Student: What is the starting design, and how does it sit on its target, the bacterial small ribosomal subunit protein bS16?

Target: MVKIKLRRMGKKKEPSFRLIVIDGRKQPKSSYIESLGYYNPRSEKENLSVDMERLEYWLRNGAQPTESVKNLINKLKSKEVTQ

Starting antibody Fv: VH: QVQLQQSGAELVKPGASVKLSCKASGYTFTRYNIYWVKQRPGQGLEWIGEIATNRGTTNFNEKFKSKATLTVDKSSSTAYMQLSSLTSEDSAVYYCTRGWTLDYWGQGTLVTVSA VL: DIQMTQSPASLSVSVGETVTITCRASENIHKSLAWYQQKQGKSPQLLVYAANTLADGVPSRFSGSGSGTQYSLKINSLQSEDFGSYYCQHYYRGSMTFGGGTKLEIK

The two are predicted to dock like this:
Amino acid sequence: MVKIKLRRMGKKKEPSFRLIVIDGRKQPKSSYIESLGYYNPRSEKENLSVDMERLEYWLRNGAQPTESVKNLINKLKSKEVTQ
Amino acid sequence: QVQLQQSGAELVKPGASVKLSCKASGYTFTRYNIYWVKQRPGQGLEWIGEIATNRGTTNFNEKFKSKATLTVDKSSSTAYMQLSSLTSEDSAVYYCTRGWTLDYWGQGTLVTVSA
Amino acid sequence: DIQMTQSPASLSVSVGETVTITCRASENIHKSLAWYQQKQGKSPQLLVYAANTLADGVPSRFSGSGSGTQYSLKINSLQSEDFGSYYCQHYYRGSMTFGGGTKLEIK
């Protein structure tokens, strides 16, 4: 089962996340299939960068987003509305 | 705010072609694919095809491959659909919509094919 | 092509009732399913995607469920603004197919 996850990358006090596509049966730190972008929640500018075309491709091909990724997708849609 | 503004109604004769436009605003145009959907009067929804606004690549419902041509103009944030060899079966409202979830829809363009 | 069978075709209900609309796909679509509402004379609007994820701004009385080939949209405590047509739609792989629609009428 292919999943779309946020993988923690940053330091303890400055967390950052990579949005990744991974085989859901592999161990947490194993290699991923594709990186779709970043989420840096403490950054004031450009704290969220996602390749929407690649995200769409994987979602249409049966990749399962985690709850945190679903929330991120809705945040992206909401942010675009307010621009 | 996100908006997809479609071109006005068209009255055309059988055998002609028509080119419909869909101007996007309120978001980064190249970030989302544009999808086109047909709805005949009193009928349901039918997917025509999609275009990747960044790359220009297309994907069609097989039924519409020879009927529709999809293009984009990145500089004006506008997607286009040309319908060729029109028949009465092409009389419908045509929507453009954004992203794989179809989260924003244009107002629709009525095409009427009449002798 | 993946066929989408939506039922019922129409439904007449009172405000305050709970309704369930179903869709069956001809093959496994892996939760790649969305629901749309279309009010008379208006464009469709997204309610649910990924089978059970509410779009932003959609009231919590709407919920989606299902997996594999069987999917449902539930509307709890129906409001007067909920009447209209409802469509399911798969977006699995290289195609999209809409269900035939459900016309929801207020008694």

Tutor: Every structure and outcome here is computed, with no measurements behind it. Numbering is sequential along each chain.

The antibody lies mainly against the target's helices. Heavy-chain W100 rests against target E56, L59 and R60, while heavy-chain E50, R55 and D103 form salt bridges with target R60, E53 and K77, respectively. The light-chain CDR3 backbone also hydrogen-bonds to target R60.

Student: Should I prioritize heavy-chain T28S with N33D when choosing which binders to make?

Tutor: No, predicted binding falls, so the starting design stays. Heavy-chain T28 originally grazes target E80, and heavy-chain N33 grazes target E53 and E56. The changed antibody has no reliable placement. Those glutamates may repel the new aspartate, though the two changes aren't separated.

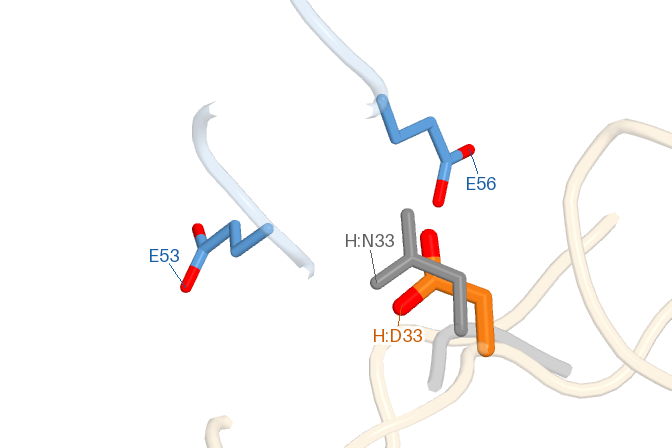
Heavy-chain N33D near target E53 and E56, with the old side chain gray, the new one orange and target residues blue. Dashes in these pictures mark polar contacts in a single prediction; a bond that most other predictions lack is treated as absent in the text.

Student: What would you expect from heavy-chain Y27D with R31G?

Tutor: Expect roughly unchanged binding, so neither is kept. Heavy-chain position 27 stays peripheral, and the glycine gives up arginine's packing against target M52. Heavy-chain CDR2 gains contacts with target E53 while the light chain loses some elsewhere, perhaps an even trade.

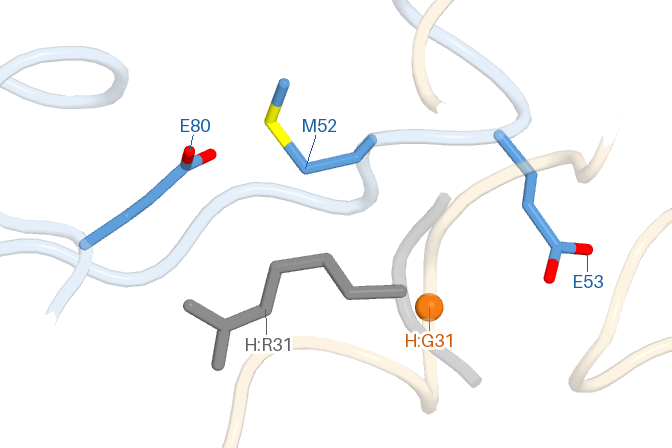
Heavy-chain R31G beside target M52, E53 and E80.

Student: Would heavy-chain E50D with light-chain R93K tighten or loosen the grip?

Tutor: Tighten it, the prediction says, and both carry forward. The shorter acid keeps its salt bridge to target R60, and the lysine keeps a backbone-to-backbone bond there. Heavy-chain Y35 gains packing against target E56 and R60, although some light-chain hydrogen bonds go. The fit may be closer, but neither change can take sole credit.

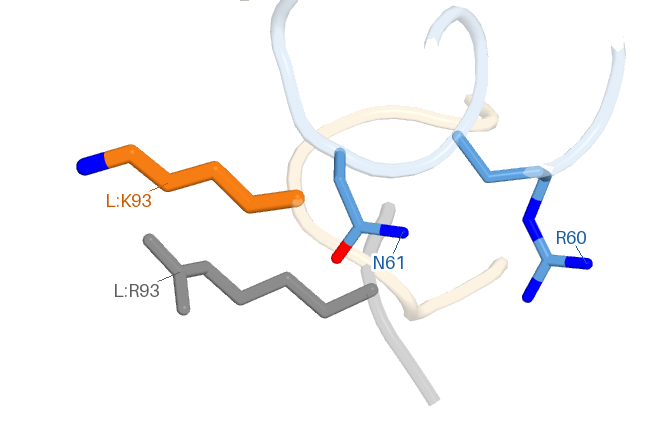
Light-chain R93K beside target R60 and N61.

Student: Could heavy-chain W100L weaken the interaction?

Tutor: Yes, it is predicted to, so tryptophan stays. Its rings span target E56, L59, R60 and I73. Leucine adds a backbone hydrogen bond to target E56 but packs against only the first two, suggesting it is too small for this patch.

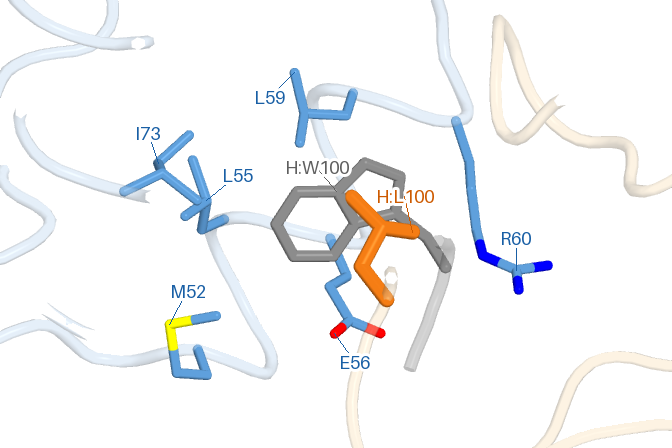
Heavy-chain W100L among target E56, L59, R60 and I73.

Student: Is heavy-chain R31N with D50S worth prioritizing?

Tutor: No, computed binding falls sharply, and both are dropped. In the best design so far, heavy-chain R31 lies against target M52 and pairs with target E80, while heavy-chain D50 pairs with target R60. Neutral replacements cannot form those salt bridges, which may be why no convincing complex emerges.

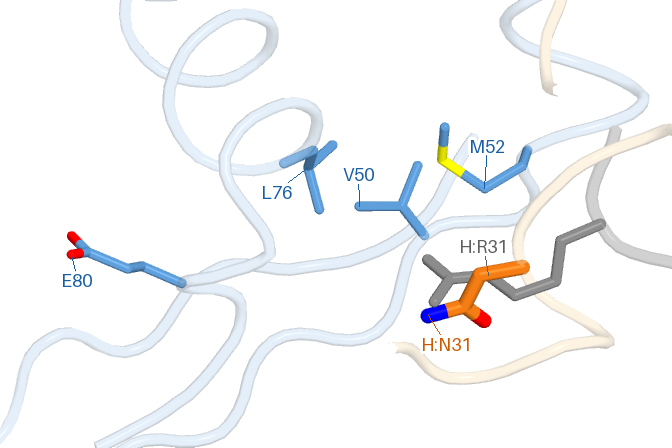
Heavy-chain R31N near target M52, L76 and E80.

Student: What should I expect from heavy-chain W100Y with D103Q?

Tutor: Expect much weaker binding, and neither is kept. The antibody's position becomes uncertain, so the new contacts are unknown. Tyrosine offers less surface to the patch around target L59 and I73, and glutamine lacks the charge that pairs with target K77. Either could be responsible.

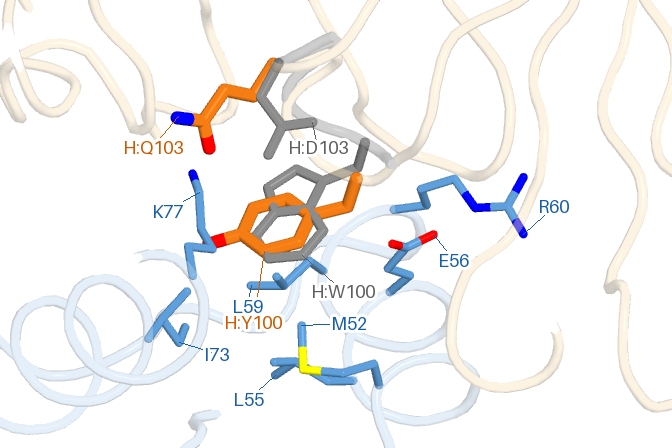
Heavy-chain W100Y and D103Q with target E56, L59, R60, I73 and K77.

Student: Would heavy-chain Y32R with light-chain Y91G tighten or loosen the hold?

Tutor: Loosen it greatly, in the model, so both tyrosines stay. Heavy-chain Y32 nestles against target M52 and E80, whereas light-chain Y91 only brushes target L59 and R60. Without them, no dependable arrangement appears. Lost packing or a floppier light-chain loop might explain that.

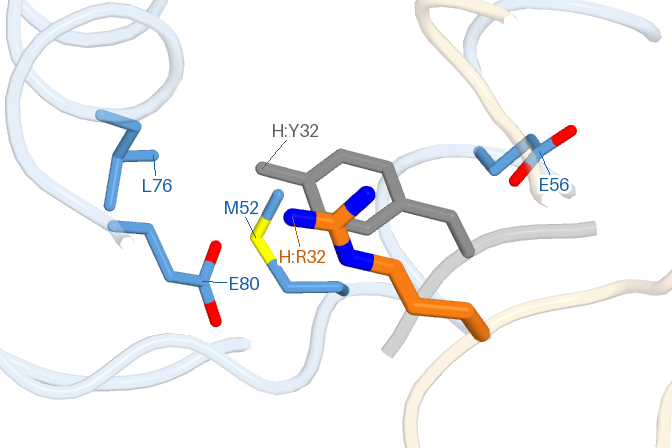
Heavy-chain Y32R near target M52 and E80.

Student: Could heavy-chain D103Y with light-chain Y92H weaken the interaction?

Tutor: Yes, the predicted weakening is large, and the pair is set aside. It removes the acid that pairs with target K77 and alters the ring lying against target G62, leaving no trustworthy placement. Both designs lacking heavy-chain D103 fare badly, hinting that its salt bridge matters, though each has a second change.

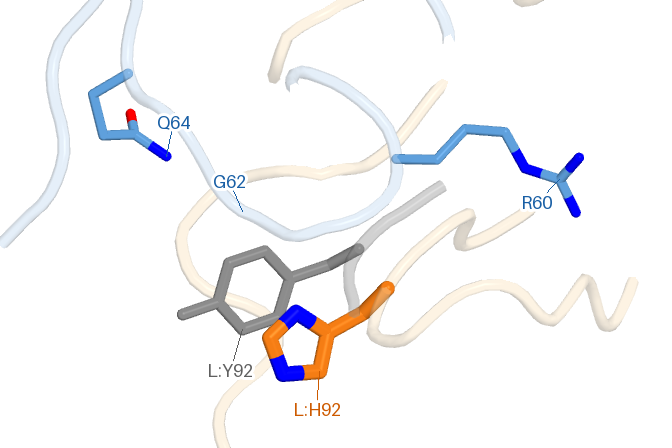
Light-chain Y92H near target R60, G62 and Q64.

Student: Should light-chain G94W be a priority?

Tutor: No, modelled binding drops steeply, so glycine remains. It hydrogen-bonds to target R60 through its backbone, whereas the tryptophan design has no clear binding position. A bulky side chain probably crowds this spot or distorts the loop.

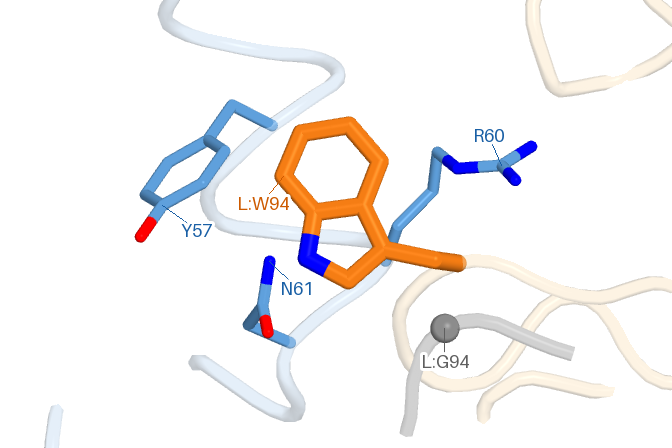
Light-chain G94W beside target Y57, R60 and N61.

Student: What would you expect if heavy-chain G99S were tested?

Tutor: Expect stronger binding, probably, and it joins the best design so far. Glycine only skims target E56, while serine hydrogen-bonds to target K77. Its small hydroxyl seems to give that lysine another partner without displacing any other contact.

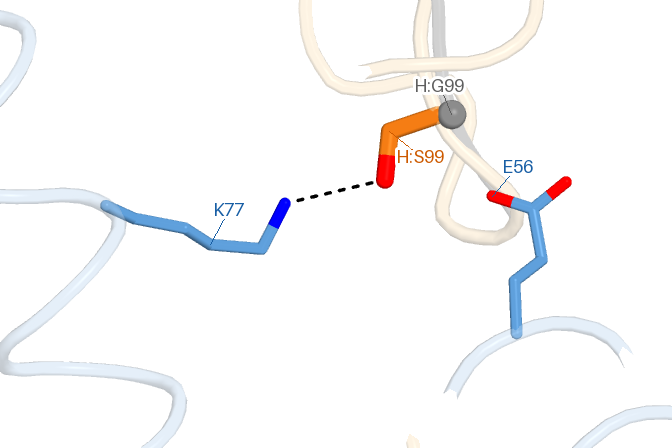
Heavy-chain G99S with target E56 and K77.

Student: Would heavy-chain Y35R with light-chain S95T make the grip tighter or looser?

Tutor: Far looser, by prediction, so neither carries forward. Heavy-chain Y35 packs against and hydrogen-bonds to both target E56 and R60. Arginine pairs with the glutamate but puts positive charge beside target R60, which loses its salt bridge to heavy-chain D50. That plausibly outweighs the threonine's new backbone bond to target R60.

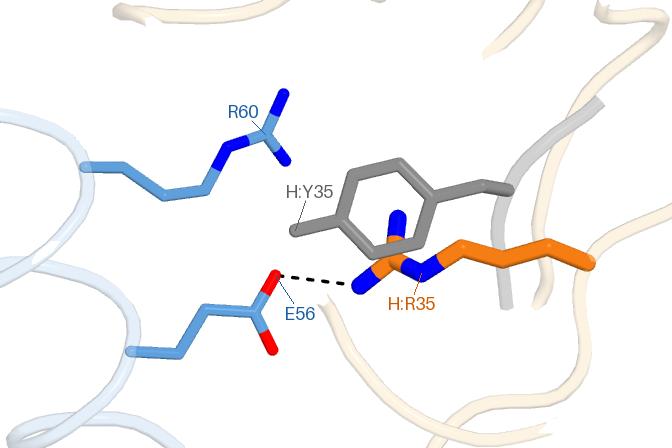
Heavy-chain Y35R beside target E56 and R60.

Student: Could heavy-chain N33F with light-chain Y91W weaken binding?

Tutor: Unlikely; the pair is predicted to strengthen it, and both are kept. Asparagine bonds to and lies against target E56, while phenylalanine covers target E53 too and makes a backbone bond to E56. Light-chain position 91 only brushes target L59 and R60 before and after. This design alone cannot show which change helps.

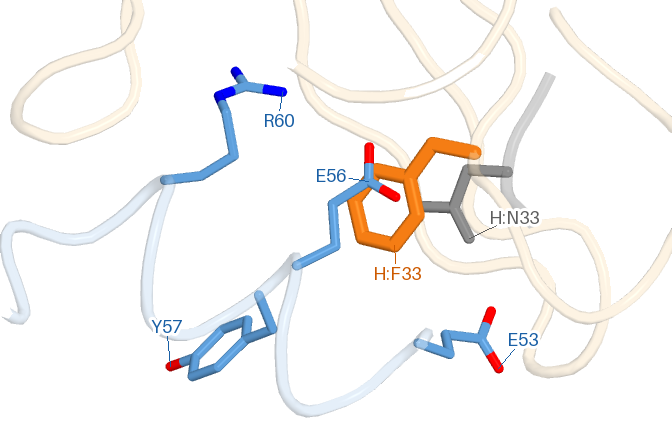
Heavy-chain N33F among target E53, E56, Y57 and R60.

Student: Should I prioritize heavy-chain Y32W?

Tutor: No particular reason; predicted binding is about the same, and tyrosine stays. Tryptophan keeps the packing against target M52 and E80, reaches K77 and hydrogen-bonds to E80, while heavy-chain N54 loses its bond to target E53. Extra contacts need not make a better design.

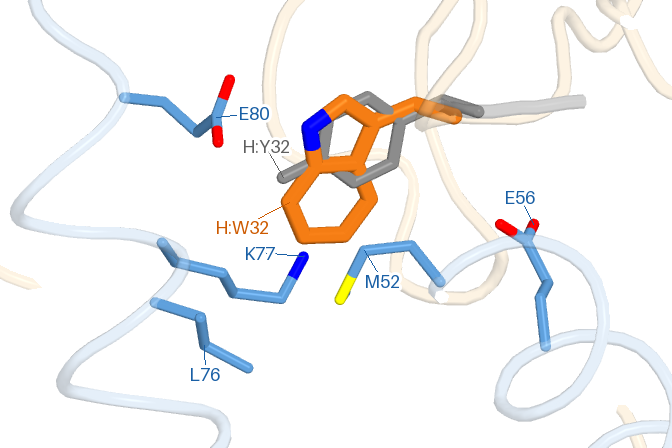
Heavy-chain Y32W near target M52, K77 and E80.

Student: What would you expect from the reversal, heavy-chain F33N?

Tutor: Expect similar binding, so phenylalanine stays. Asparagine regains its hydrogen bond to target E56 and gives up packing against E53. This points to light-chain Y91W as the likelier source of the earlier gain, although its sparse contacts don't explain why.

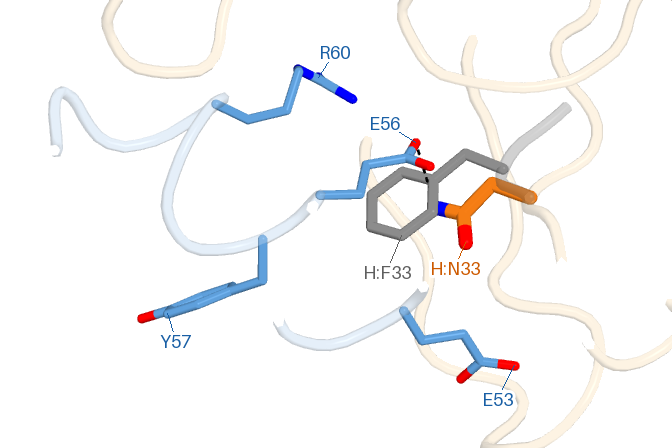
Heavy-chain F33N among target E53, E56, Y57 and R60.

Student: Would heavy-chain D50E with N54K tighten or loosen the grip?

Tutor: Neither, according to the prediction, and they aren't adopted. Either acid pairs with target R60, and the lysine trades a backbone bond to target E53 for packing. Hydrogen bonds around target R60 are both gained and lost, possibly cancelling out.

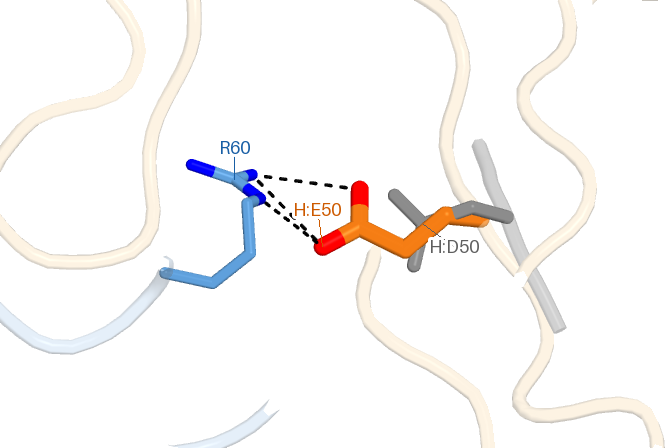
Heavy-chain D50E beside target R60.

Student: Which design is best overall?

Tutor: The one with heavy-chain N33F, E50D and G99S plus light-chain Y91W and R93K. It is predicted to bind far better than the start, with moderate confidence in its interface.

Its sequence: VH: QVQLQQSGAELVKPGASVKLSCKASGYTFTRYFIYWVKQRPGQGLEWIGDIATNRGTTNFNEKFKSKATLTVDKSSSTAYMQLSSLTSEDSAVYYCTRSWTLDYWGQGTLVTVSA VL: DIQMTQSPASLSVSVGETVTITCRASENIHKSLAWYQQKQGKSPQLLVYAANTLADGVPSRFSGSGSGTQYSLKINSLQSEDFGSYYCQHWYKGSMTFGGGTKLEIK

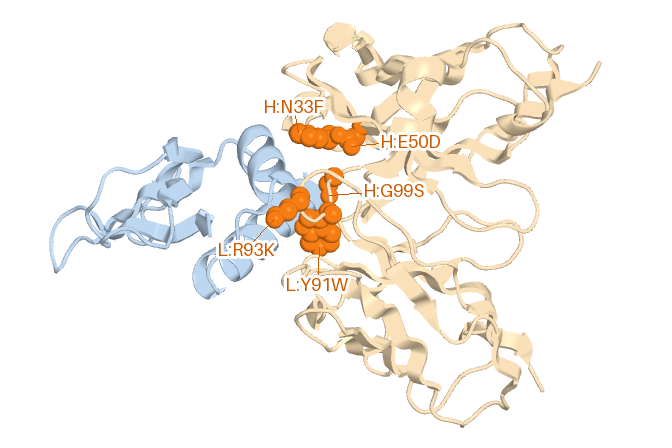
The whole final complex, with the target pale blue, the binder pale orange and side chains that differ from the start as orange spheres.

Student: So what does this target want from a binder?

Tutor: The predictions favor surrounding two basic residues. Target R60 suits an acid at heavy-chain 50, tyrosine at heavy-chain 35 and backbone bonds from light-chain 93 and 94. Target K77 suits serine at heavy-chain 99 and, apparently, aspartate at heavy-chain 103. Heavy-chain W100 supplies broad packing, heavy-chain R31 and an aromatic at 32 cover target M52 and E80, and tryptophan seems useful at light-chain 91.

They argue against shrinking heavy-chain W100 or adding bulk at light-chain G94. Less certainly, since those changes come in pairs, they also disfavor removing the salt bridges, placing an acid at heavy-chain 33 beside the target's glutamates, or placing a positive charge at heavy-chain 35 beside target R60.